Fitting a nanobody to a mixed surface on an RNA-binding protein

This site asks a binder to cover greasy helical side chains while also accommodating charged residues and exposed backbone on neighbouring loops and a strand. The target is an RNA-binding protein, possibly just one domain of it, and the binder is a nanobody.

Target sequence: MELVIKDRLYIPALLPKEGNFRQFNTKKEILRKIEITSEERECVGLKENQETKRIEWDTEKEVPLLIEFTSEEMNYLKQSFEKISDEQLPDDMWTVVEKIYNAIQDGKTE

Starting nanobody: DVQLQASGGGSVQAGGSLRLSCVASQNLDDSQLVGWYRQVPGSQRERVALIGNGLLDDAGSVEGRFTISRDNAKNSIYLQMNNLKPEDSAVYYCRALWDDAYWGQGTQVTVSS

Backbone model:
């Protein structure tokens, strides 16, 4: 699936803060795969605006990241998003959830 | 595991301002999504602002009259409420996304016309 910087900023906050050892390791690998590198940060000018305290970057300079998640990682993401489905989140966070959830369902080929 | 306690409510006339505080029982890191919520008796809780992970959302929920901010040194999150209206009267709560549904007592805001 393809993830942009917004997706990669939102995903860590949408995952559980606890779990068993297997879930912890699955989460750690997901976070490693989506990590925004120092080179990417410099390229897009990723920074905190000192006046608004918001994270800003140049979306015209970003390149979507092509990521392959394992079946276990995809299942962890799906289950995590299902657990928060009743939370009141901003629409642009739900857009990230929907994008990933749909990509998981489309990749499901049994 | 992280408990959040809201405070700073009170009575104010319409047009006034209040600043609510949300203090964590333990270190509050940037990965924690924390929301401010309000509830009028007989209604569901409504999220009015969200902050965490380098992102924040306090736009669109209350016509831009509320501003959320974080002070990690004090393990605190603030809600600045300006130009208050009687319809803002409610019990206000703060809660982290992945915490148990432990709301605490909240803090009452009453806006008189």
């Amino acid at each position: 699936m393809e993830l942009v910087i917004k997706d990669r900023l939102y995903i860590p906050a949408l995952l559980p803060k606890e779990g068993n050892f297997r879930q912890f390791n699955t989460k750690k690998e997901i976070l490693r795969k989506i990590e925004i590198t120092s080179e990417e940060r410099e390229c897009v000018g990723l920074k905190e605006n000192q006046e608004t305290k918001r994270i800003e970057w140049d979306t015209e300079k970003e390149v979507p990241l092509l990521i392959e998640f394992t079946s276990e990682e995809m299942n962890y993401l799906k289950q995590s998003f299902e657990k928060i489905s009743d939370e009141q989140l901003p629409d642009d966070m739900w857009t990230v959830v929907e994008k990933i959830y749909n990509a998981i369902q489309d990749g499901k080929t049994e | 595991d992280v408990q959040l306690q809201a405070s700073g409510g009170g009575s104010v006339q319409a047009g006034g301002s209040l600043r609510l505080s949300c203090v964590a029982s333990q270190n509050l890191d940037d990965s924690q999504l924390v929301g401010w919520y309000r509830q009028v008796p007989g209604s569901q809780r409504e999220r009015v602002a969200l902050i965490g992970n380098g992102l924040l959302d306090d736009a669109g929920s209350v016509e831009g009259r509320f501003t959320i901010s974080r002070d990690n040194a004090k393990n605190s999150i603030y809600l600045q409420m300006n130009n208050l209206k009687p319809e803002d009267s409610a019990v206000y709560y703060c809660r982290a996304l992945w915490d148990d549904a432990y709301w605490g007592q909240g803090t009452q805001v009453t806006v008189s016309s």

Numbering is sequential along each chain, with no antibody scheme. All structures and binding outcomes here are computer predictions, not measurements. Each step makes one or more substitutions in the parent, meaning the best nanobody so far.

Scoring of p.Ser31Glu places its predicted binding level with the parent, which stays. In CDR1, serine only grazes target Ala13 and Lys17, and glutamate merely brushes those and Pro12, forming no salt bridge with the lysine.

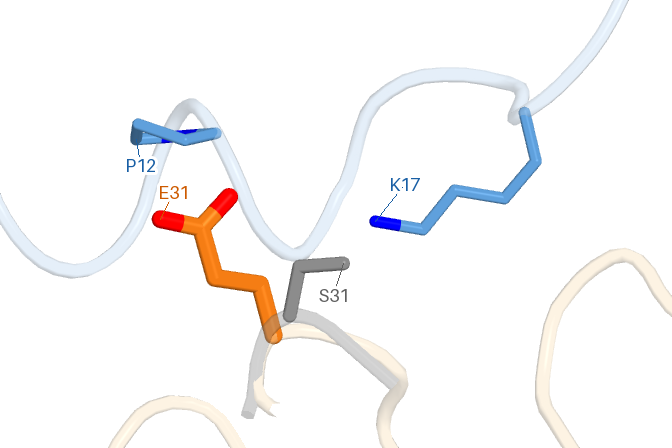
The p.Ser31Glu site near target Pro12 and Lys17, with the old side chain gray, the new one orange and target residues blue. These views use one predicted model apiece and draw its polar contacts as dashes; only those that persist from model to model count as bonds in the text.

The pair p.Gly54Ser + p.Trp98Lys is predicted to reduce affinity sharply, leaving no reliable pose. In the parent, CDR2 Gly54 hydrogen-bonds backbone to backbone with target Ile55, while CDR3 Trp98 lies against target Leu14, Leu15, Pro16, Lys83 and Ile84. Crowding the backbone pairing or charging that largely nonpolar patch could each be responsible.

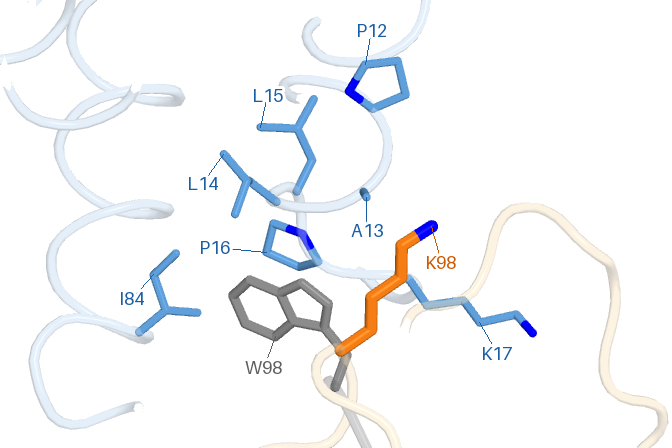
The p.Trp98Lys site with target Pro12 through Lys17 and Ile84.

With p.Leu33Asn + p.Leu56Phe, modelled binding worsens greatly, again without a dependable pose. CDR1 Leu33 ordinarily covers target Ala13 and Met93, and CDR2 Leu56 rests on target Arg54. Asparagine probably suits nonpolar partners poorly, but the phenylalanine may also contribute.

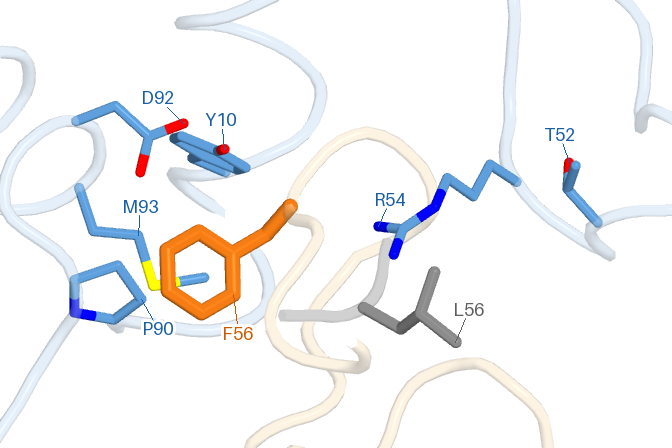
The p.Leu56Phe variant laid onto the earlier pose, near target Tyr10, Arg54 and Pro90.

Prediction puts p.Leu55Val + p.Asp57Tyr about level with the parent, so neither is kept. The shorter valine holds target Tyr10 but loses Leu9, and tyrosine gives up the aspartate's contact with target Pro90. This part of CDR2 seems to tolerate some lost packing.

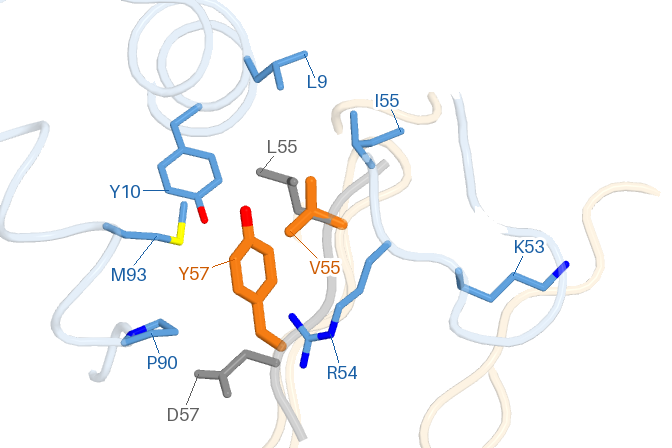
The p.Leu55Val + p.Asp57Tyr sites near target Leu9, Tyr10 and Pro90.

The combination p.Gly52Phe + p.Leu56Ile is expected to enhance affinity and becomes the parent. Glycine makes no lasting contact, whereas the CDR2 phenylalanine reaches target Tyr10, Ala13 and Met93. Isoleucine still leans on target Arg54, though without the backbone hydrogen bond. Newly buried nonpolar surface is a plausible explanation, but neither substitution is tested alone.

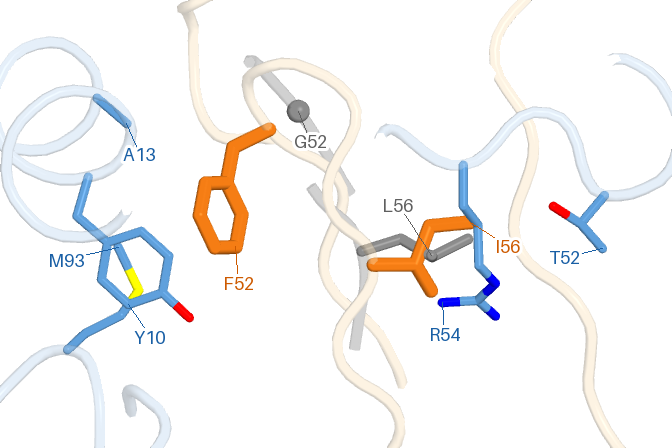
The p.Gly52Phe + p.Leu56Ile sites with target Tyr10, Ala13, Arg54 and Met93.

For p.Leu33Tyr + p.Ile56Trp, computed binding falls steeply. Tyrosine adds target Ala13 and Leu89 to the existing Met93 contact, and tryptophan stays on target Arg54. However, binder Leu97 loses target Leu14, and binder Trp98 loses its hydrogen bond to that residue's backbone. The larger rings may disturb how the whole nanobody sits.

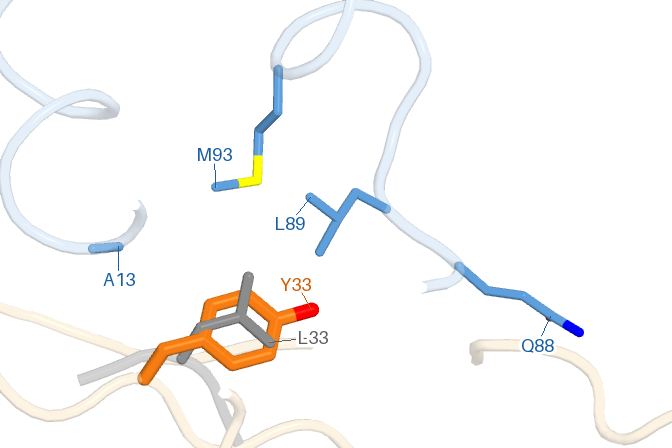
The p.Leu33Tyr site with target Ala13, Gln88, Leu89 and Met93.

Scoring p.Leu33Ile gives about the same predicted binding, and leucine stays. Isoleucine retains target Met93 and adds Ala13, suggesting that either medium-sized aliphatic side chain serves here.

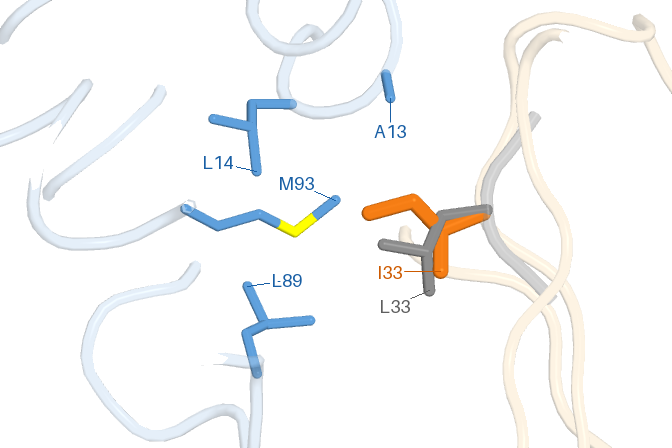
The p.Leu33Ile site with target Ala13, Leu14, Leu89 and Met93.

Together, p.Asp58Phe + p.Trp98Tyr are predicted to raise affinity, and both carry forward. Binder position 58 only skims target Arg54 before and after. Tyrosine preserves most of the tryptophan's packing, but hydrogen-bonds to the backbone of target Leu14 and Ser80 instead of Leu14 and Leu15. Framework Glu63 also gains a salt bridge with target Arg54, so the benefit has several possible sources.

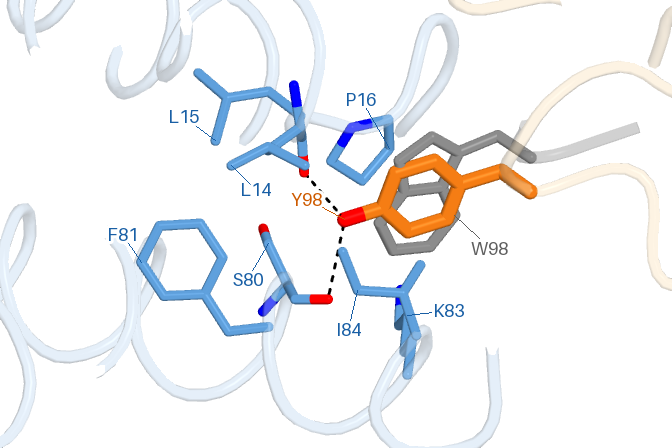
The p.Trp98Tyr site with target Leu14, Leu15, Pro16, Ser80, Lys83 and Ile84.

With p.Phe52Val + p.Arg95Tyr, modelled binding holds, and the parent is unchanged. Valine keeps only target Tyr10, while the CDR3 tyrosine surrenders arginine's salt bridge to target Glu87. New packing by binder Asn53 and Leu55 may compensate. Neither the ring nor the salt bridge appears indispensable.

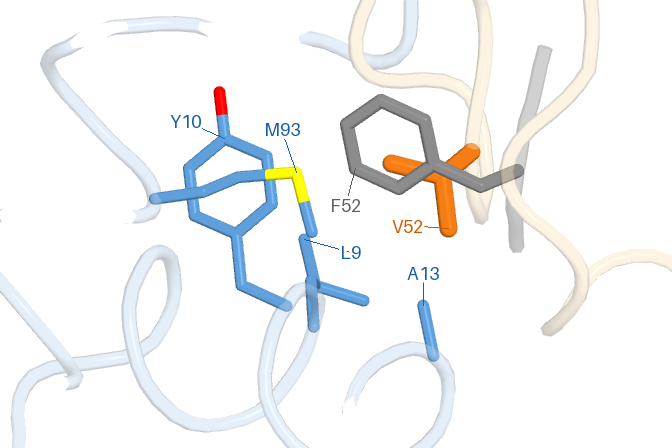
The p.Phe52Val site with target Leu9, Tyr10, Ala13 and Met93.

Prediction places p.Phe52Leu + p.Asp57His below the parent. Leucine loses target Met93, while histidine keeps Pro90 and gains a hydrogen bond to target Tyr10. Binder Leu97 also slips off target Leu14 and Ile84. Since the even smaller valine was tolerated, size at position 52 cannot by itself explain this result.

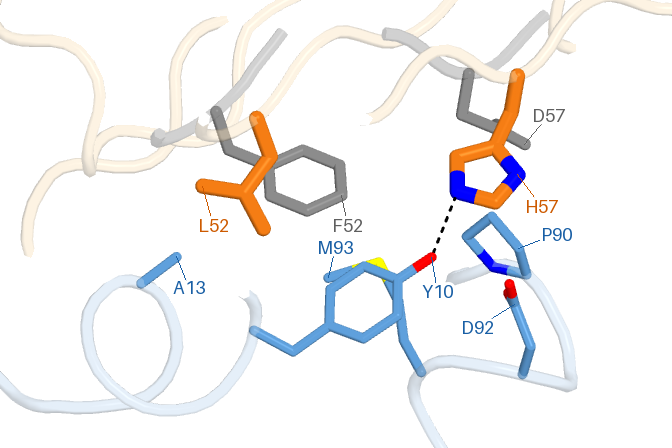
The p.Phe52Leu + p.Asp57His sites with target Tyr10, Ala13, Pro90 and Met93.

The single substitution p.Leu55Ile is expected to strengthen binding and is adopted. Isoleucine keeps target Tyr10 and Ile55 but releases Leu9, and neighbouring binder Ile56 recovers the backbone hydrogen bond to target Arg54. Its shape may settle CDR2 against the strand, although beta-branching alone is an incomplete explanation, as the earlier valine-containing pair gained nothing.

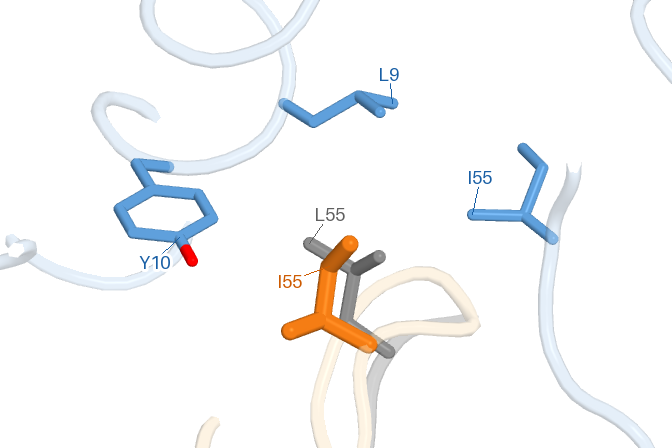
The p.Leu55Ile site with target Leu9, Tyr10 and Ile55.

For p.Gln32Trp + p.Asp100Gly, computed binding improves, giving a new parent. CDR1 tryptophan replaces glutamine against target Lys17, offering a broad face for the lysine's hydrocarbon stem. Binder Ser31 gains a backbone hydrogen bond to that lysine, and binder Leu33 reaches target Leu89. Position 100 in CDR3 makes no stable contact either way, though an indirect effect remains possible.

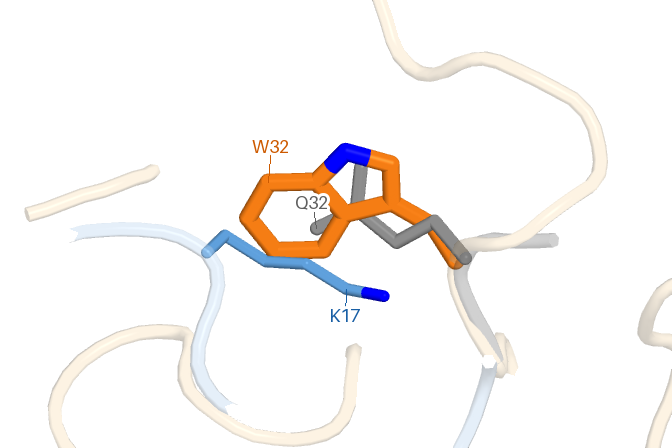
The p.Gln32Trp site beside target Lys17.

Scoring of p.Ile55Asp + p.Ile56Glu puts predicted binding far below the parent, with no trustworthy pose. The two isoleucines cover target Tyr10, Ile55 and Arg54. Adjacent carboxylates would likely be costly to strip of water there, even with an arginine nearby.

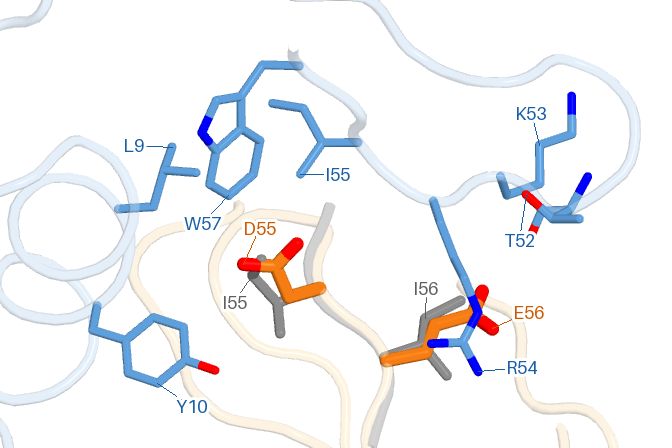
The p.Ile55Asp + p.Ile56Glu variant laid onto the earlier pose, near target Tyr10, Arg54 and Ile55.

The pair p.Ile56Glu + p.Arg95Asn is predicted to weaken binding greatly. Glutamate keeps the packing on target Arg54 and forms a salt bridge in place of the backbone hydrogen bond, while asparagine loses target Glu87. That second loss was tolerated with tyrosine, which casts suspicion on the glutamate without clearing the asparagine.

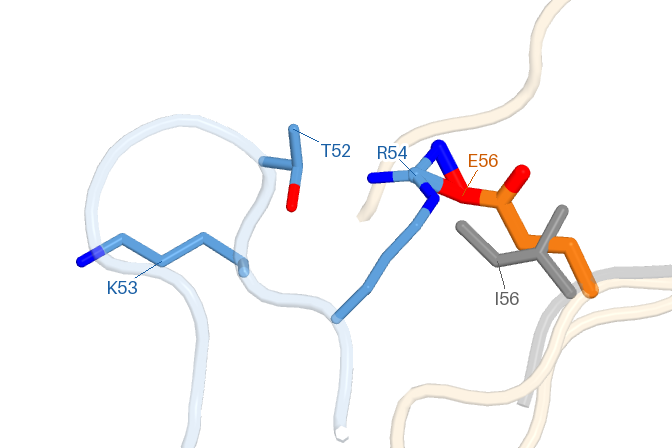
The p.Ile56Glu site with target Thr52, Lys53 and Arg54.

With p.Trp32Tyr + p.Leu97Gly, modelled binding worsens. Tyrosine still lies on target Lys17, but glycine abandons leucine's contacts with target Leu14, Ile84 and Glu87, and binder Tyr98 loses its hydrogen bond to the Leu14 backbone. The gap in CDR3 is the likelier cause, though it is not isolated.

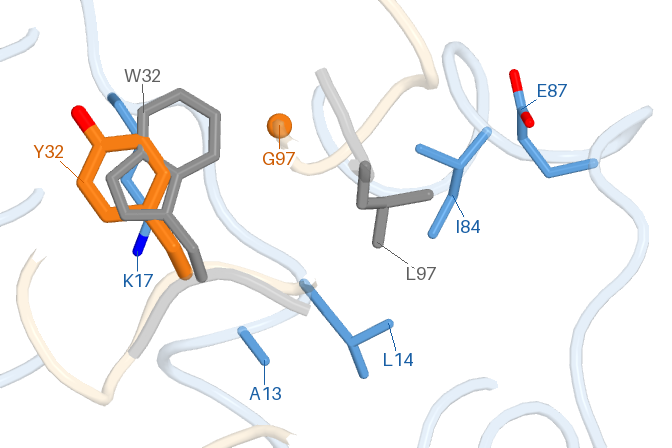
The p.Trp32Tyr + p.Leu97Gly sites with target Leu14, Lys17, Ile84 and Glu87.

Prediction ranks p.Leu33Pro below the parent. Proline touches target Ala13 instead of Leu89 and Met93, and binder Ser31 loses its hydrogen bond to target Lys17. Shorter reach and a constrained backbone could both matter.

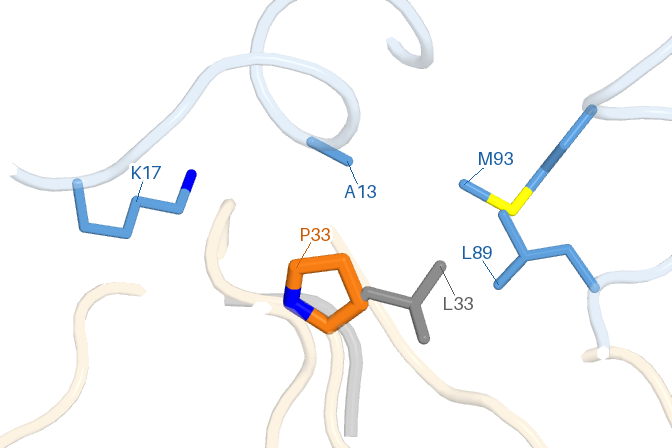
The p.Leu33Pro site with target Ala13, Lys17, Leu89 and Met93.

The substitution p.Asp99Gly is expected to preserve affinity and is not retained. Neither residue steadily touches the target from this CDR3 position, consistent with the neutral result.

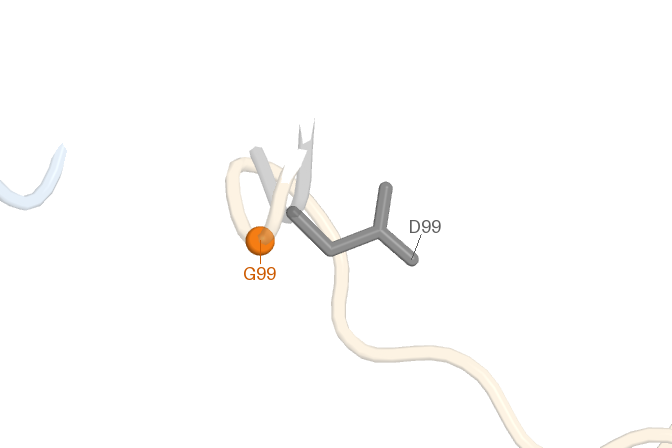
The p.Asp99Gly site, with no target residue close enough to draw.

For p.Phe52Asn + p.Arg95Pro, computed binding drops drastically and no convincing pose emerges. Asparagine puts a polar group where phenylalanine covers target Tyr10, Ala13 and Met93. Proline removes the salt bridge to target Glu87 and may distort the base of CDR3. Either could explain the decline.

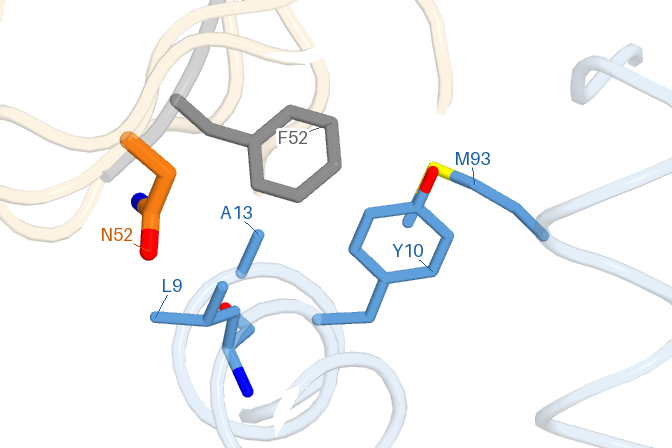
The p.Phe52Asn site with target Leu9, Tyr10, Ala13 and Met93.

The best design overall carries p.Gln32Trp + p.Gly52Phe + p.Leu55Ile + p.Leu56Ile + p.Asp58Phe + p.Trp98Tyr + p.Asp100Gly. It is predicted to bind far better than the starting nanobody, with a confidently modelled interface.

Final nanobody: DVQLQASGGGSVQAGGSLRLSCVASQNLDDSWLVGWYRQVPGSQRERVALIFNGIIDFAGSVEGRFTISRDNAKNSIYLQMNNLKPEDSAVYYCRALYDGAYWGQGTQVTVSS

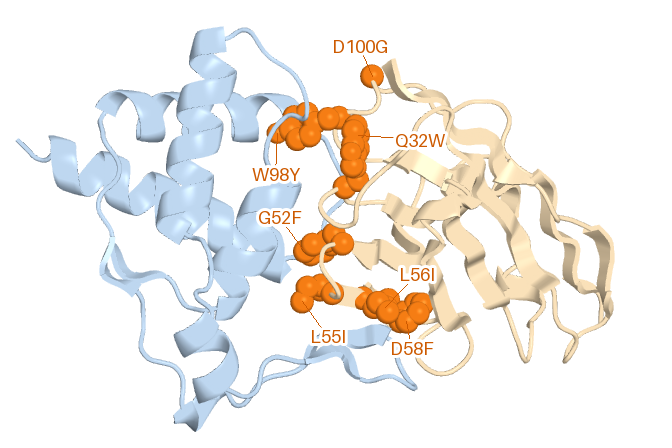
The whole final complex, with the target pale blue, the binder pale orange and side chains that differ from the start as orange spheres.

For this target, the predictions favor nonpolar packing supported by backbone hydrogen bonds. In CDR2, that means Phe52 over target Tyr10, Ala13 and Met93, with valine tolerated in one pairing, followed by Gly54 and isoleucines at 55 and 56 along the target strand. In CDR1, they favor an aromatic at 32 against target Lys17 and leucine or isoleucine at 33 on target Met93. In CDR3, they favor Leu97 on target Leu14 and Ile84, and a hydrogen-bonding aromatic at 98, tyrosine in the best design. Framework Tyr37, Arg45 and Arg47 meet the target's Gln88 to Pro90 loop but remain untested.

The clearest thing to avoid is proline at binder position 33. On the weaker evidence of paired substitutions, the predictions also disfavor asparagine at 33 or 52, acids at 55 and 56, large rings at 56, glycine at 97 and lysine at 98. An extra contact or salt bridge is not enough by itself, so check what the neighbouring residues lose when it forms.